The target is the probable chemoreceptor glutamine deamidase CheD from Desulfopila aestuarii DSM 18488.

Target sequence: MNMNHSPLEKIYLKPGELVITQEPVMVTTVLGSCVSVTMYHSGSKTASICHGMLPKGGGSDNFKFVDTSIGYMIKFFQKMKIAREEIEVKLFGGADMFSGGRVSVSNLTVGRQNITTAIRCLKGFGLTIAASDVGGKNGRKLIFRTDSGIVFIKKMSGQDQLPIT

Starting minibinder sequence: SKFERFVRFAERIDPDAREVLEKNRGYIERMVDAILEGNDKEANKVLDEVYKNVPKSDALVIAAAQDVYKMLILVRQGKLDGLPEEDL

Structure prediction before any mutation:
Amino acid sequence: MNMNHSPLEKIYLKPGELVITQEPVMVTTVLGSCVSVTMYHSGSKTASICHGMLPKGGGSDNFKFVDTSIGYMIKFFQKMKIAREEIEVKLFGGADMFSGGRVSVSNLTVGRQNITTAIRCLKGFGLTIAASDVGGKNGRKLIFRTDSGIVFIKKMSGQDQLPIT
Amino acid sequence: SKFERFVRFAERIDPDAREVLEKNRGYIERMVDAILEGNDKEANKVLDEVYKNVPKSDALVIAAAQDVYKMLILVRQGKLDGLPEEDL
Repeated sequence: MNMNHSPLEKIYLKPGELVITQEPVMVTTVLGSCVSVTMYHSGSKTASICHGMLPKGGGSDNFKFVDTSIGYMIKFFQKMKIAREEIEVKLFGGADMFSGGRVSVSNLTVGRQNITTAIRCLKGFGLTIAASDVGGKNGRKLIFRTDSGIVFIKKMSGQDQLPIT
Repeated sequence: SKFERFVRFAERIDPDAREVLEKNRGYIERMVDAILEGNDKEANKVLDEVYKNVPKSDALVIAAAQDVYKMLILVRQGKLDGLPEEDL
């Protein structure tokens, strides 16, 4: 970016949506119990991010499902001839914003099940998660820069940790 | 109605959500009222009851729909920036 450059084009990722691009953009999304998986290949500048709402959906191109979204993203990288070892993968979200801290239901919540499904799917494809920020009680604002693969997180507990506002 | 607005948001996640939400209208109405009032304690209580008493697949639909609705309400309250209200 030049000194007088315009900001990167911004894309807002809604629940159940998925982005794959080779263009430099800034993808913003907000995660409660939903999860986002980011995938980035620096060699080709190929980037992808999903916003999964429910764990498993049975194989259609319905990106509200975590397993469906991950499968679609991997298939795209495979079509691009990108080896799984070259894909930088990150996982975010899956908060339990309404539990009130109840331990007895932590593994039954939709947030926890989304996290578990994402991890199992990624492992099943032989992918290693390079970074993650998952679970807890606070939602997250996520900004994904597709030109670098960098992800910025701000938790809704009121702390300003984001470099971009 | 508040119920119908909630169902419309839920249908953006899952086109079949209306049937699940109609079957559980009592829980949904309590949950929506709690979220609109900022009553997190009641919202948590309702969701715990849903996880306990509603069949698993339906409970997950309700929980996901609640999440999307709460995100909208937080945007309207200025607690989430960068999320256009009219796009949810």

All structures and effects of sequence changes described here are computed predictions, not measurements.

## Position 60

Does asparagine in place of Leu60 make the binder stickier to the target? No, it is predicted to be less sticky. On binder helix 4, leucine nestles against the target's Pro55, Val110 and Gln113. The mutant cannot be placed reliably, probably because a polar amide suits this largely nonpolar patch poorly. The starting design remains the parent, on which replacements are made.

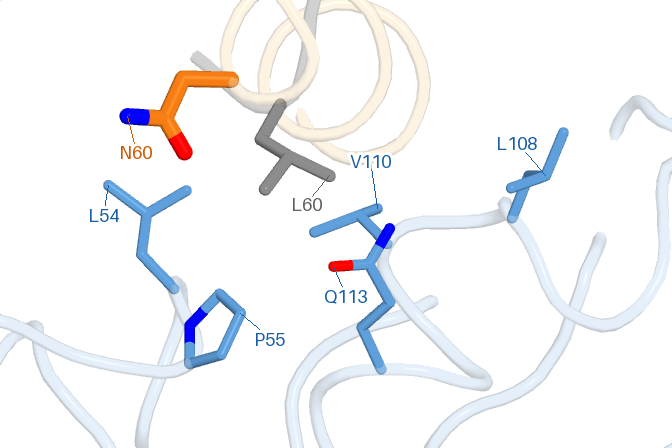
Asparagine (orange) in place of Leu60 (gray), overlaid on the parent's pose, with target Pro55, Val110 and Gln113 in blue. In every panel, a dashed line is a polar contact in that particular model; a bond that most other predictions lack is treated as absent in the text.

## Positions 13, 87 and 88

Is binding lower or higher with phenylalanine in place of Ile13, glutamate in place of Asp87 and valine in place of Leu88? Predicted binding is higher, and this mutant becomes the parent. On helix 1, isoleucine meets only the target's Met53, while the larger ring also reaches its Pro15. In the binder's tail, position 87 loses a salt bridge to target Lys14, and position 88 has no lasting contact either way. The added nonpolar contact plausibly explains the gain, though no replacement is isolated.

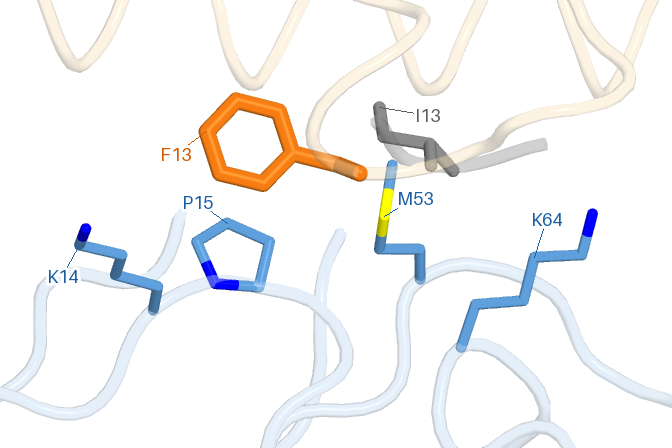
Phenylalanine in place of Ile13, with target Pro15 and Met53.

## Positions 13, 47 and 67

Does a mutant with tyrosine in place of Phe13, aspartate in place of Leu47 and glutamate in place of Asp67 outperform the parent? No, it is predicted to underperform badly, with no convincing bound arrangement. The parent's Leu47 and Asp67 both touch target Phe98, and Asp67 hydrogen-bonds to the backbone of target Ser33. A new charge beside the aromatic ring, a longer acid or the hydroxyl at 13 could each be responsible.

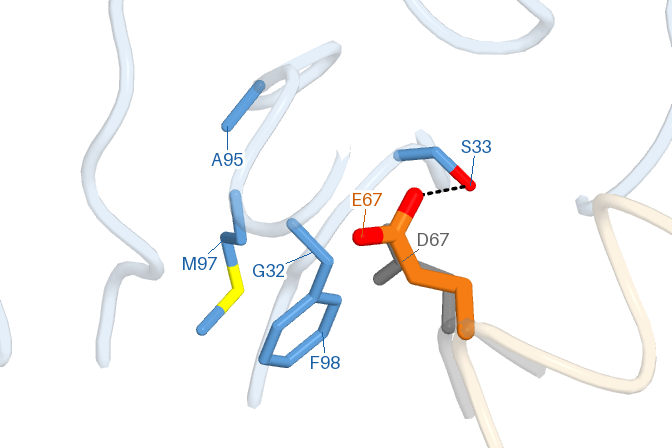
Glutamate in place of Asp67, with target Gly32, Ser33 and Phe98.

## Positions 16, 44 and 79

Is it bad news to put asparagine in place of Asp16, leucine in place of Asn44 and glycine in place of Lys79? Yes, it is bad news for predicted binding. Leu44 keeps target Phe98 and adds target Arg102, but the neutral Asn16 gives up a salt bridge to target Lys64. Loop position 79 has no stable contact before or after. The binder also shifts, and its Ile35 and Asp67 leave Phe98, so the losses may outweigh the new contact.

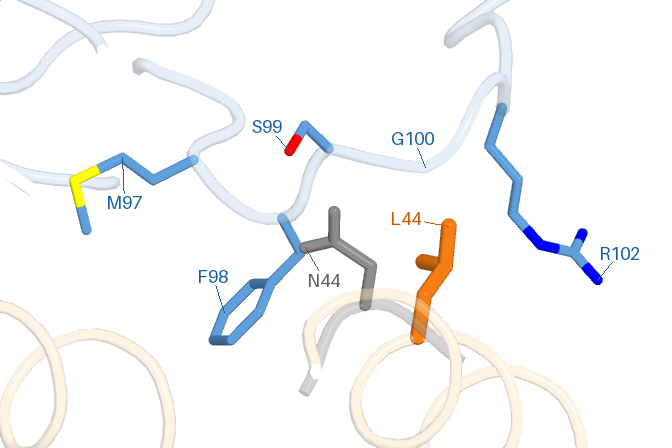
Leucine in place of Asn44, with target Phe98 and Arg102.

## Position 15

How does leucine in place of the binder's Pro15 affect recognition of the target? Modelled recognition looks essentially the same, so proline stays. This previously unengaged loop position now touches target Met53 and forms a backbone hydrogen bond to target Lys64. Binder Asp14 gains hydrogen bonds too, but both it and Asp16 lose their salt bridges to Lys64, apparently an even trade.

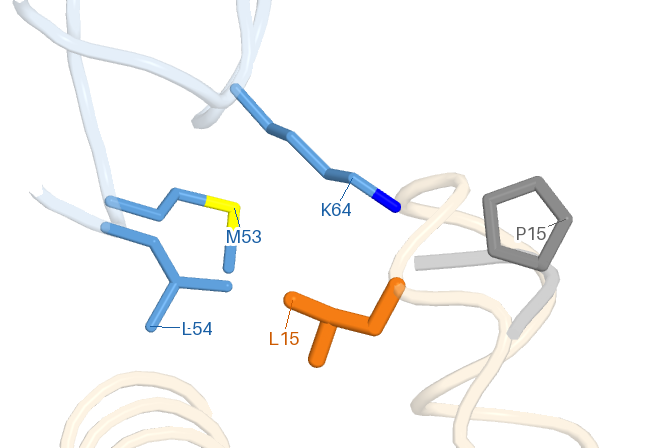
Leucine in place of binder Pro15, with the parent overlaid on the new pose beside target Met53 and Lys64.

## Positions 47, 63 and 64

Does it hurt or help to put valine in place of Leu47, isoleucine in place of Ala63 and phenylalanine in place of Ala64? It hurts predicted binding greatly, and no dependable complex emerges. On helix 4, Ala63 rests on target Val110, while Ala64 grazes the target's Ser33, Met53, Leu54 and Val110. Bulkier residues may hold the helix away, although the shorter side chain at 47 could contribute.

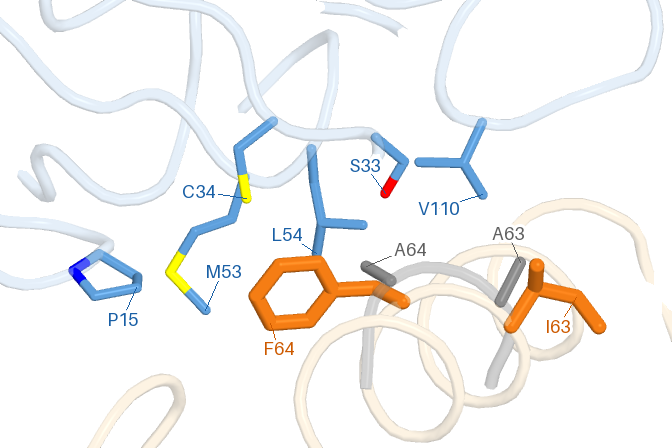
Phenylalanine in place of Ala64 and isoleucine in place of Ala63, with target Ser33, Met53, Leu54 and Val110.

## Positions 35, 64 and 70

Is the binder stickier with leucine in place of Ile35 and glycine in place of both Ala64 and Lys70? No, it is predicted to be far less sticky, and its placement becomes uncertain. The parent's Ile35, on helix 2, and Lys70, on helix 4, both lean on target Phe98. Altering them may disturb that packing, and two flexible glycines may also loosen helix 4.

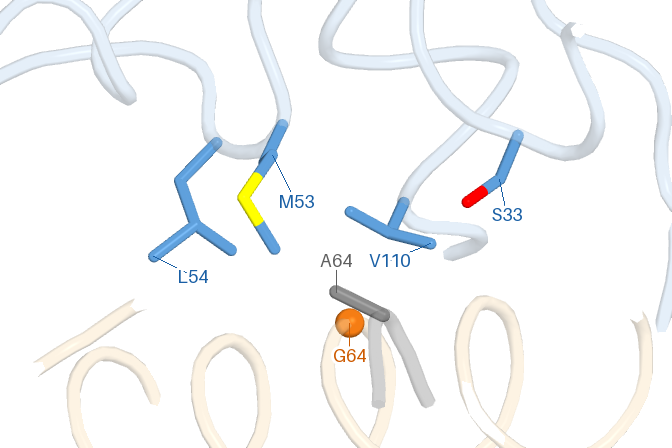
Glycine in place of Ala64, with target Ser33, Met53, Leu54 and Val110.

## Position 51

Is binding lower or higher with leucine in place of Tyr51? It is computed to be much lower, with no trustworthy binding position. From helix 3, tyrosine lies against target Thr109 and hydrogen-bonds to the backbone of target Val110. Leucine has neither the ring nor the hydroxyl, which suggests that nonpolar bulk alone is insufficient here.

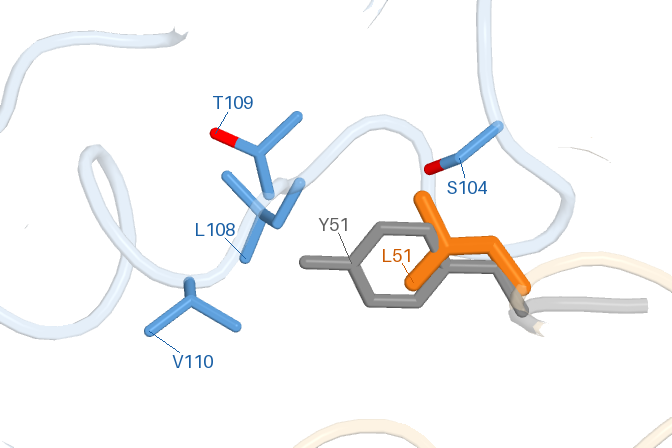
Leucine in place of Tyr51, with target Thr109 and Val110.

## Position 14

Does the mutant with glutamate in place of Asp14 outperform the parent? No, it falls far short in predicted binding. The loop aspartate sits against target Lys64 in a salt bridge, whereas the mutant finds no reliable fit. Since the charge is unchanged, side-chain length or the shape of the loop probably matters.

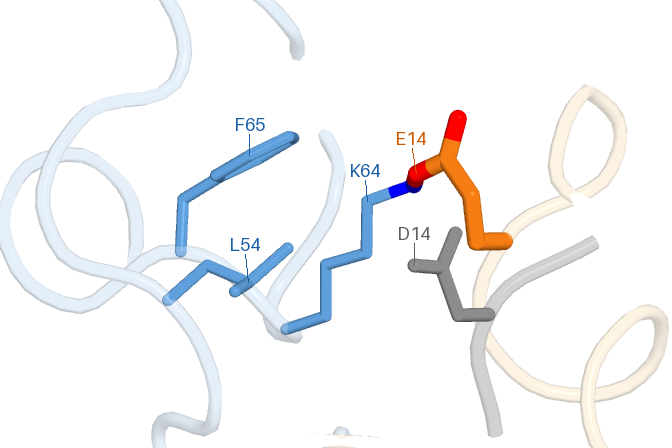
Glutamate in place of Asp14, with target Leu54, Lys64 and Phe65.

## Position 64

Is valine in place of Ala64 bad news for binding? Yes, the prediction is unfavorable, and the bound arrangement is left in doubt. Alanine only brushes the target's Ser33, Met53, Leu54 and Val110, but light contact need not mean spare room. Branched valine may crowd this spot, and it is also less suited to a helix.

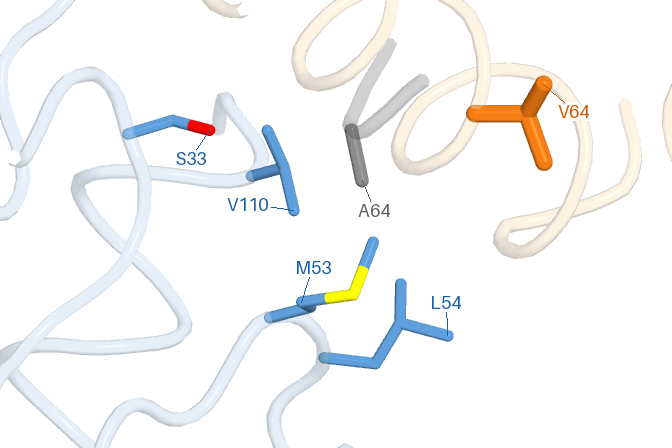
Valine in place of Ala64, overlaid on the parent's pose, with target Ser33, Met53, Leu54 and Val110.

## Position 48

What does glutamate in place of Asp48 do to recognition of the target? Predicted recognition is essentially unchanged, and the parent is kept. Either acid reaches from helix 3 to form a salt bridge with target Arg102, whose long, flexible side chain can presumably accommodate the extra length.

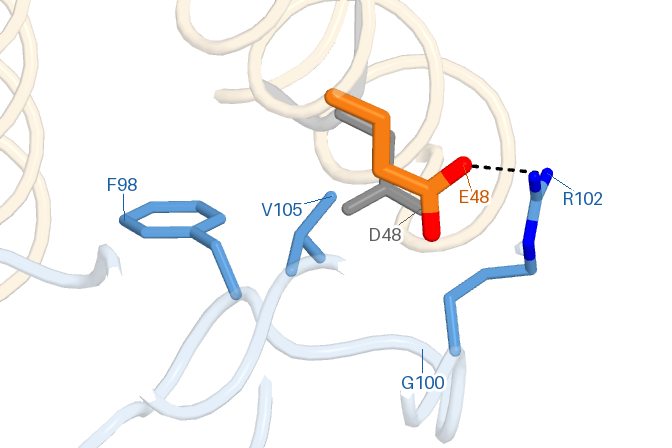
Glutamate in place of Asp48, with target Arg102 and Val105.

## Position 67

Does leucine in place of Asp67 hurt or help? It severely hurts predicted binding, leaving no credible complex. Aspartate contacts the target's Gly32, Ser33 and Phe98 and hydrogen-bonds to the Ser33 backbone. Leucine is similarly branched but nonpolar, so it may cover that backbone without offering a bonding partner.

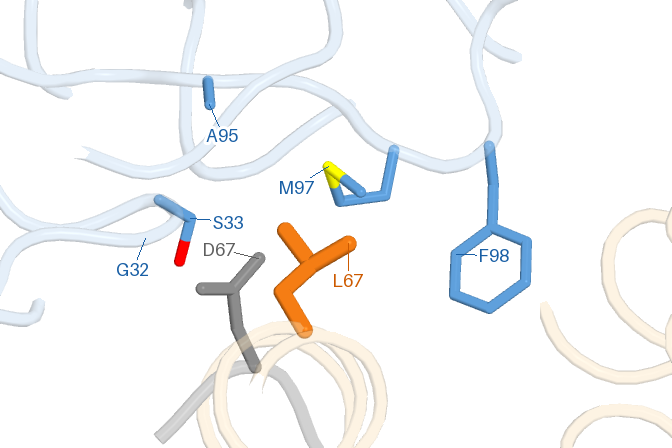
Leucine in place of Asp67, with target Gly32, Ser33 and Phe98.

## Position 67 again

Does serine in place of Asp67 make the binder stickier? Yes, it is predicted to be far stickier, and this mutant becomes the parent. Serine gives up contact with target Gly32 and Phe98 but hydrogen-bonds to both the backbone and the side chain of target Ser33. Binder Asn44 also gains a hydrogen bond to the backbone of target Ser99. A small, neutral hydroxyl seems to satisfy this polar site without the cost of burying a charge.

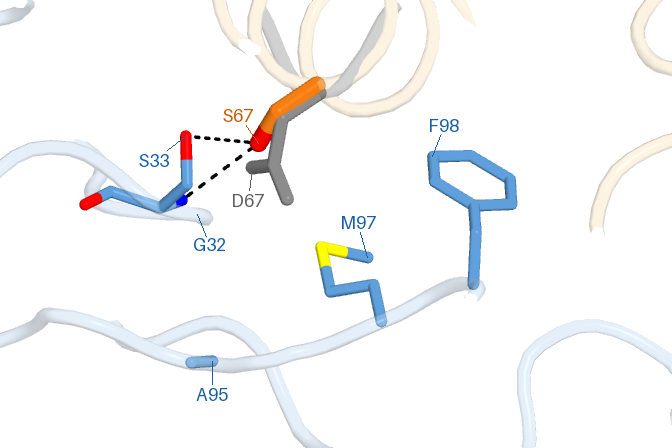
Serine in place of Asp67, with target Gly32, Ser33 and Phe98.

## Positions 13, 44 and 48

Is binding lower or higher with tyrosine in place of Phe13 and glutamate in place of both Asn44 and Asp48? Expected binding is much lower, and the mutant has no well-defined place on the target. Asp48 only skims target Val105 in this parent, and its replacement made little difference earlier. Suspicion therefore falls on a hydroxyl beside the target's nonpolar Pro15 and Met53, or a charge beside its Phe98 and Ser99.

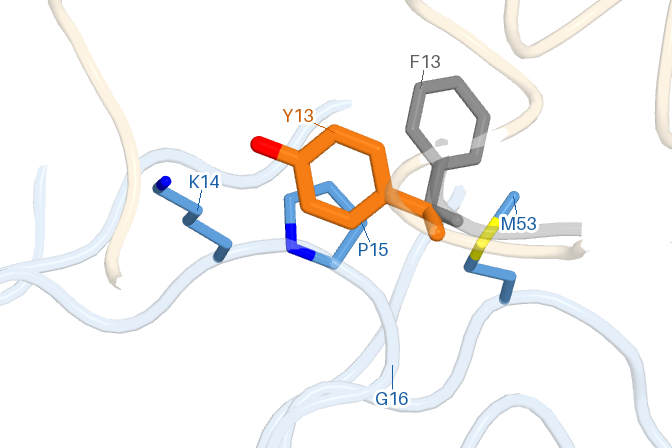
Tyrosine in place of Phe13, overlaid on the parent's pose, with target Pro15 and Met53.

## Position 44

Does the mutant with alanine in place of Asn44 outperform the parent? Yes, it does in predicted binding, and it becomes the new parent. This helix 3 position loses its contact and hydrogen bond with target Ser99 and keeps only target Phe98. The contacts do not explain the gain, though a small, helix-favoring residue may sit more comfortably against the ring.

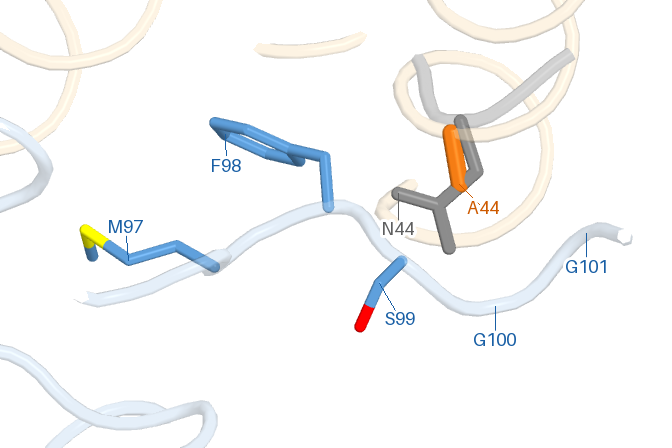
Alanine in place of Asn44, with target Phe98 and Ser99.

## Positions 13, 48 and 87

Is it bad news to put leucine in place of Phe13, glutamate in place of Asp48 and glycine in place of Glu87? No, it is neither good nor bad for predicted binding, so the parent stays. Leu13 retains the target's Pro15 and Met53, and Glu48 turns a faint contact with target Arg102 into a salt bridge. Position 87 goes from grazing target Lys14 to grazing target Ile150, Val151 and Phe152. Binder Leu80 and Val88 pick up target Lys141 and Ala131, respectively, without evident net benefit.

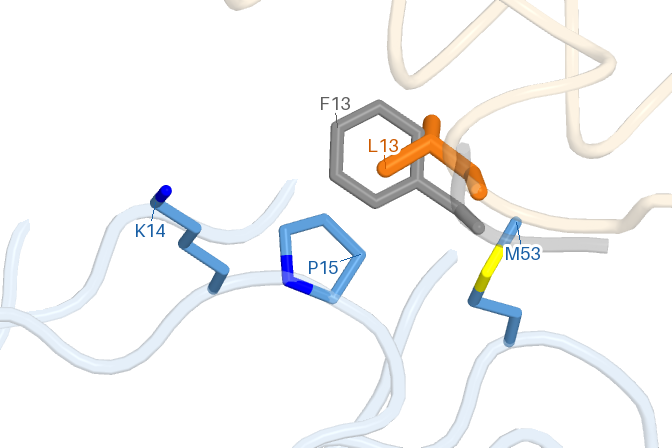
Leucine in place of Phe13, with target Lys14, Pro15 and Met53.

## What the predictions favor

The best design carries Phe13, Ala44, Ser67, Glu87 and Val88, and is predicted to bind far better than the start, with a confidently modelled interface.

Final sequence: SKFERFVRFAERFDPDAREVLEKNRGYIERMVDAILEGNDKEAAKVLDEVYKNVPKSDALVIAAAQSVYKMLILVRQGKLDGLPEEEV

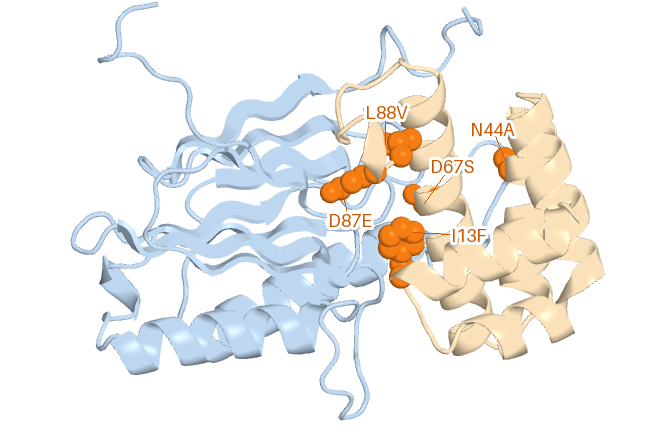
The final complex, with the target pale blue, the binder pale orange and side chains that differ from the start as orange spheres.

On binder helix 4, the predictions favor a small, neutral hydrogen-bonding residue at 67 facing target Ser33, alanine at 64, and nonpolar leucine at 60 against target Pro55 and Val110. Elsewhere they favor Tyr51 for reaching the backbone of target Val110, and the short acid Asp14 for pairing with target Lys64, probably aided by Asp16.

Target Phe98 is surrounded by the binder's Ile35, Ala43, Ala44, Gln66 and Lys70, with alanine preferred to asparagine at 44. The target's Pro15 and Met53 appear to suit phenylalanine or leucine at binder position 13, while position 48 accepts either acid.

The predictions argue against asparagine at 60, valine at 64, leucine at 51 or 67, and a longer acid at 14. Tyrosine at 13, acids at 44 or 47, and glycines or added bulk on the contact face of helix 4 also look risky, although that evidence comes from combined replacements.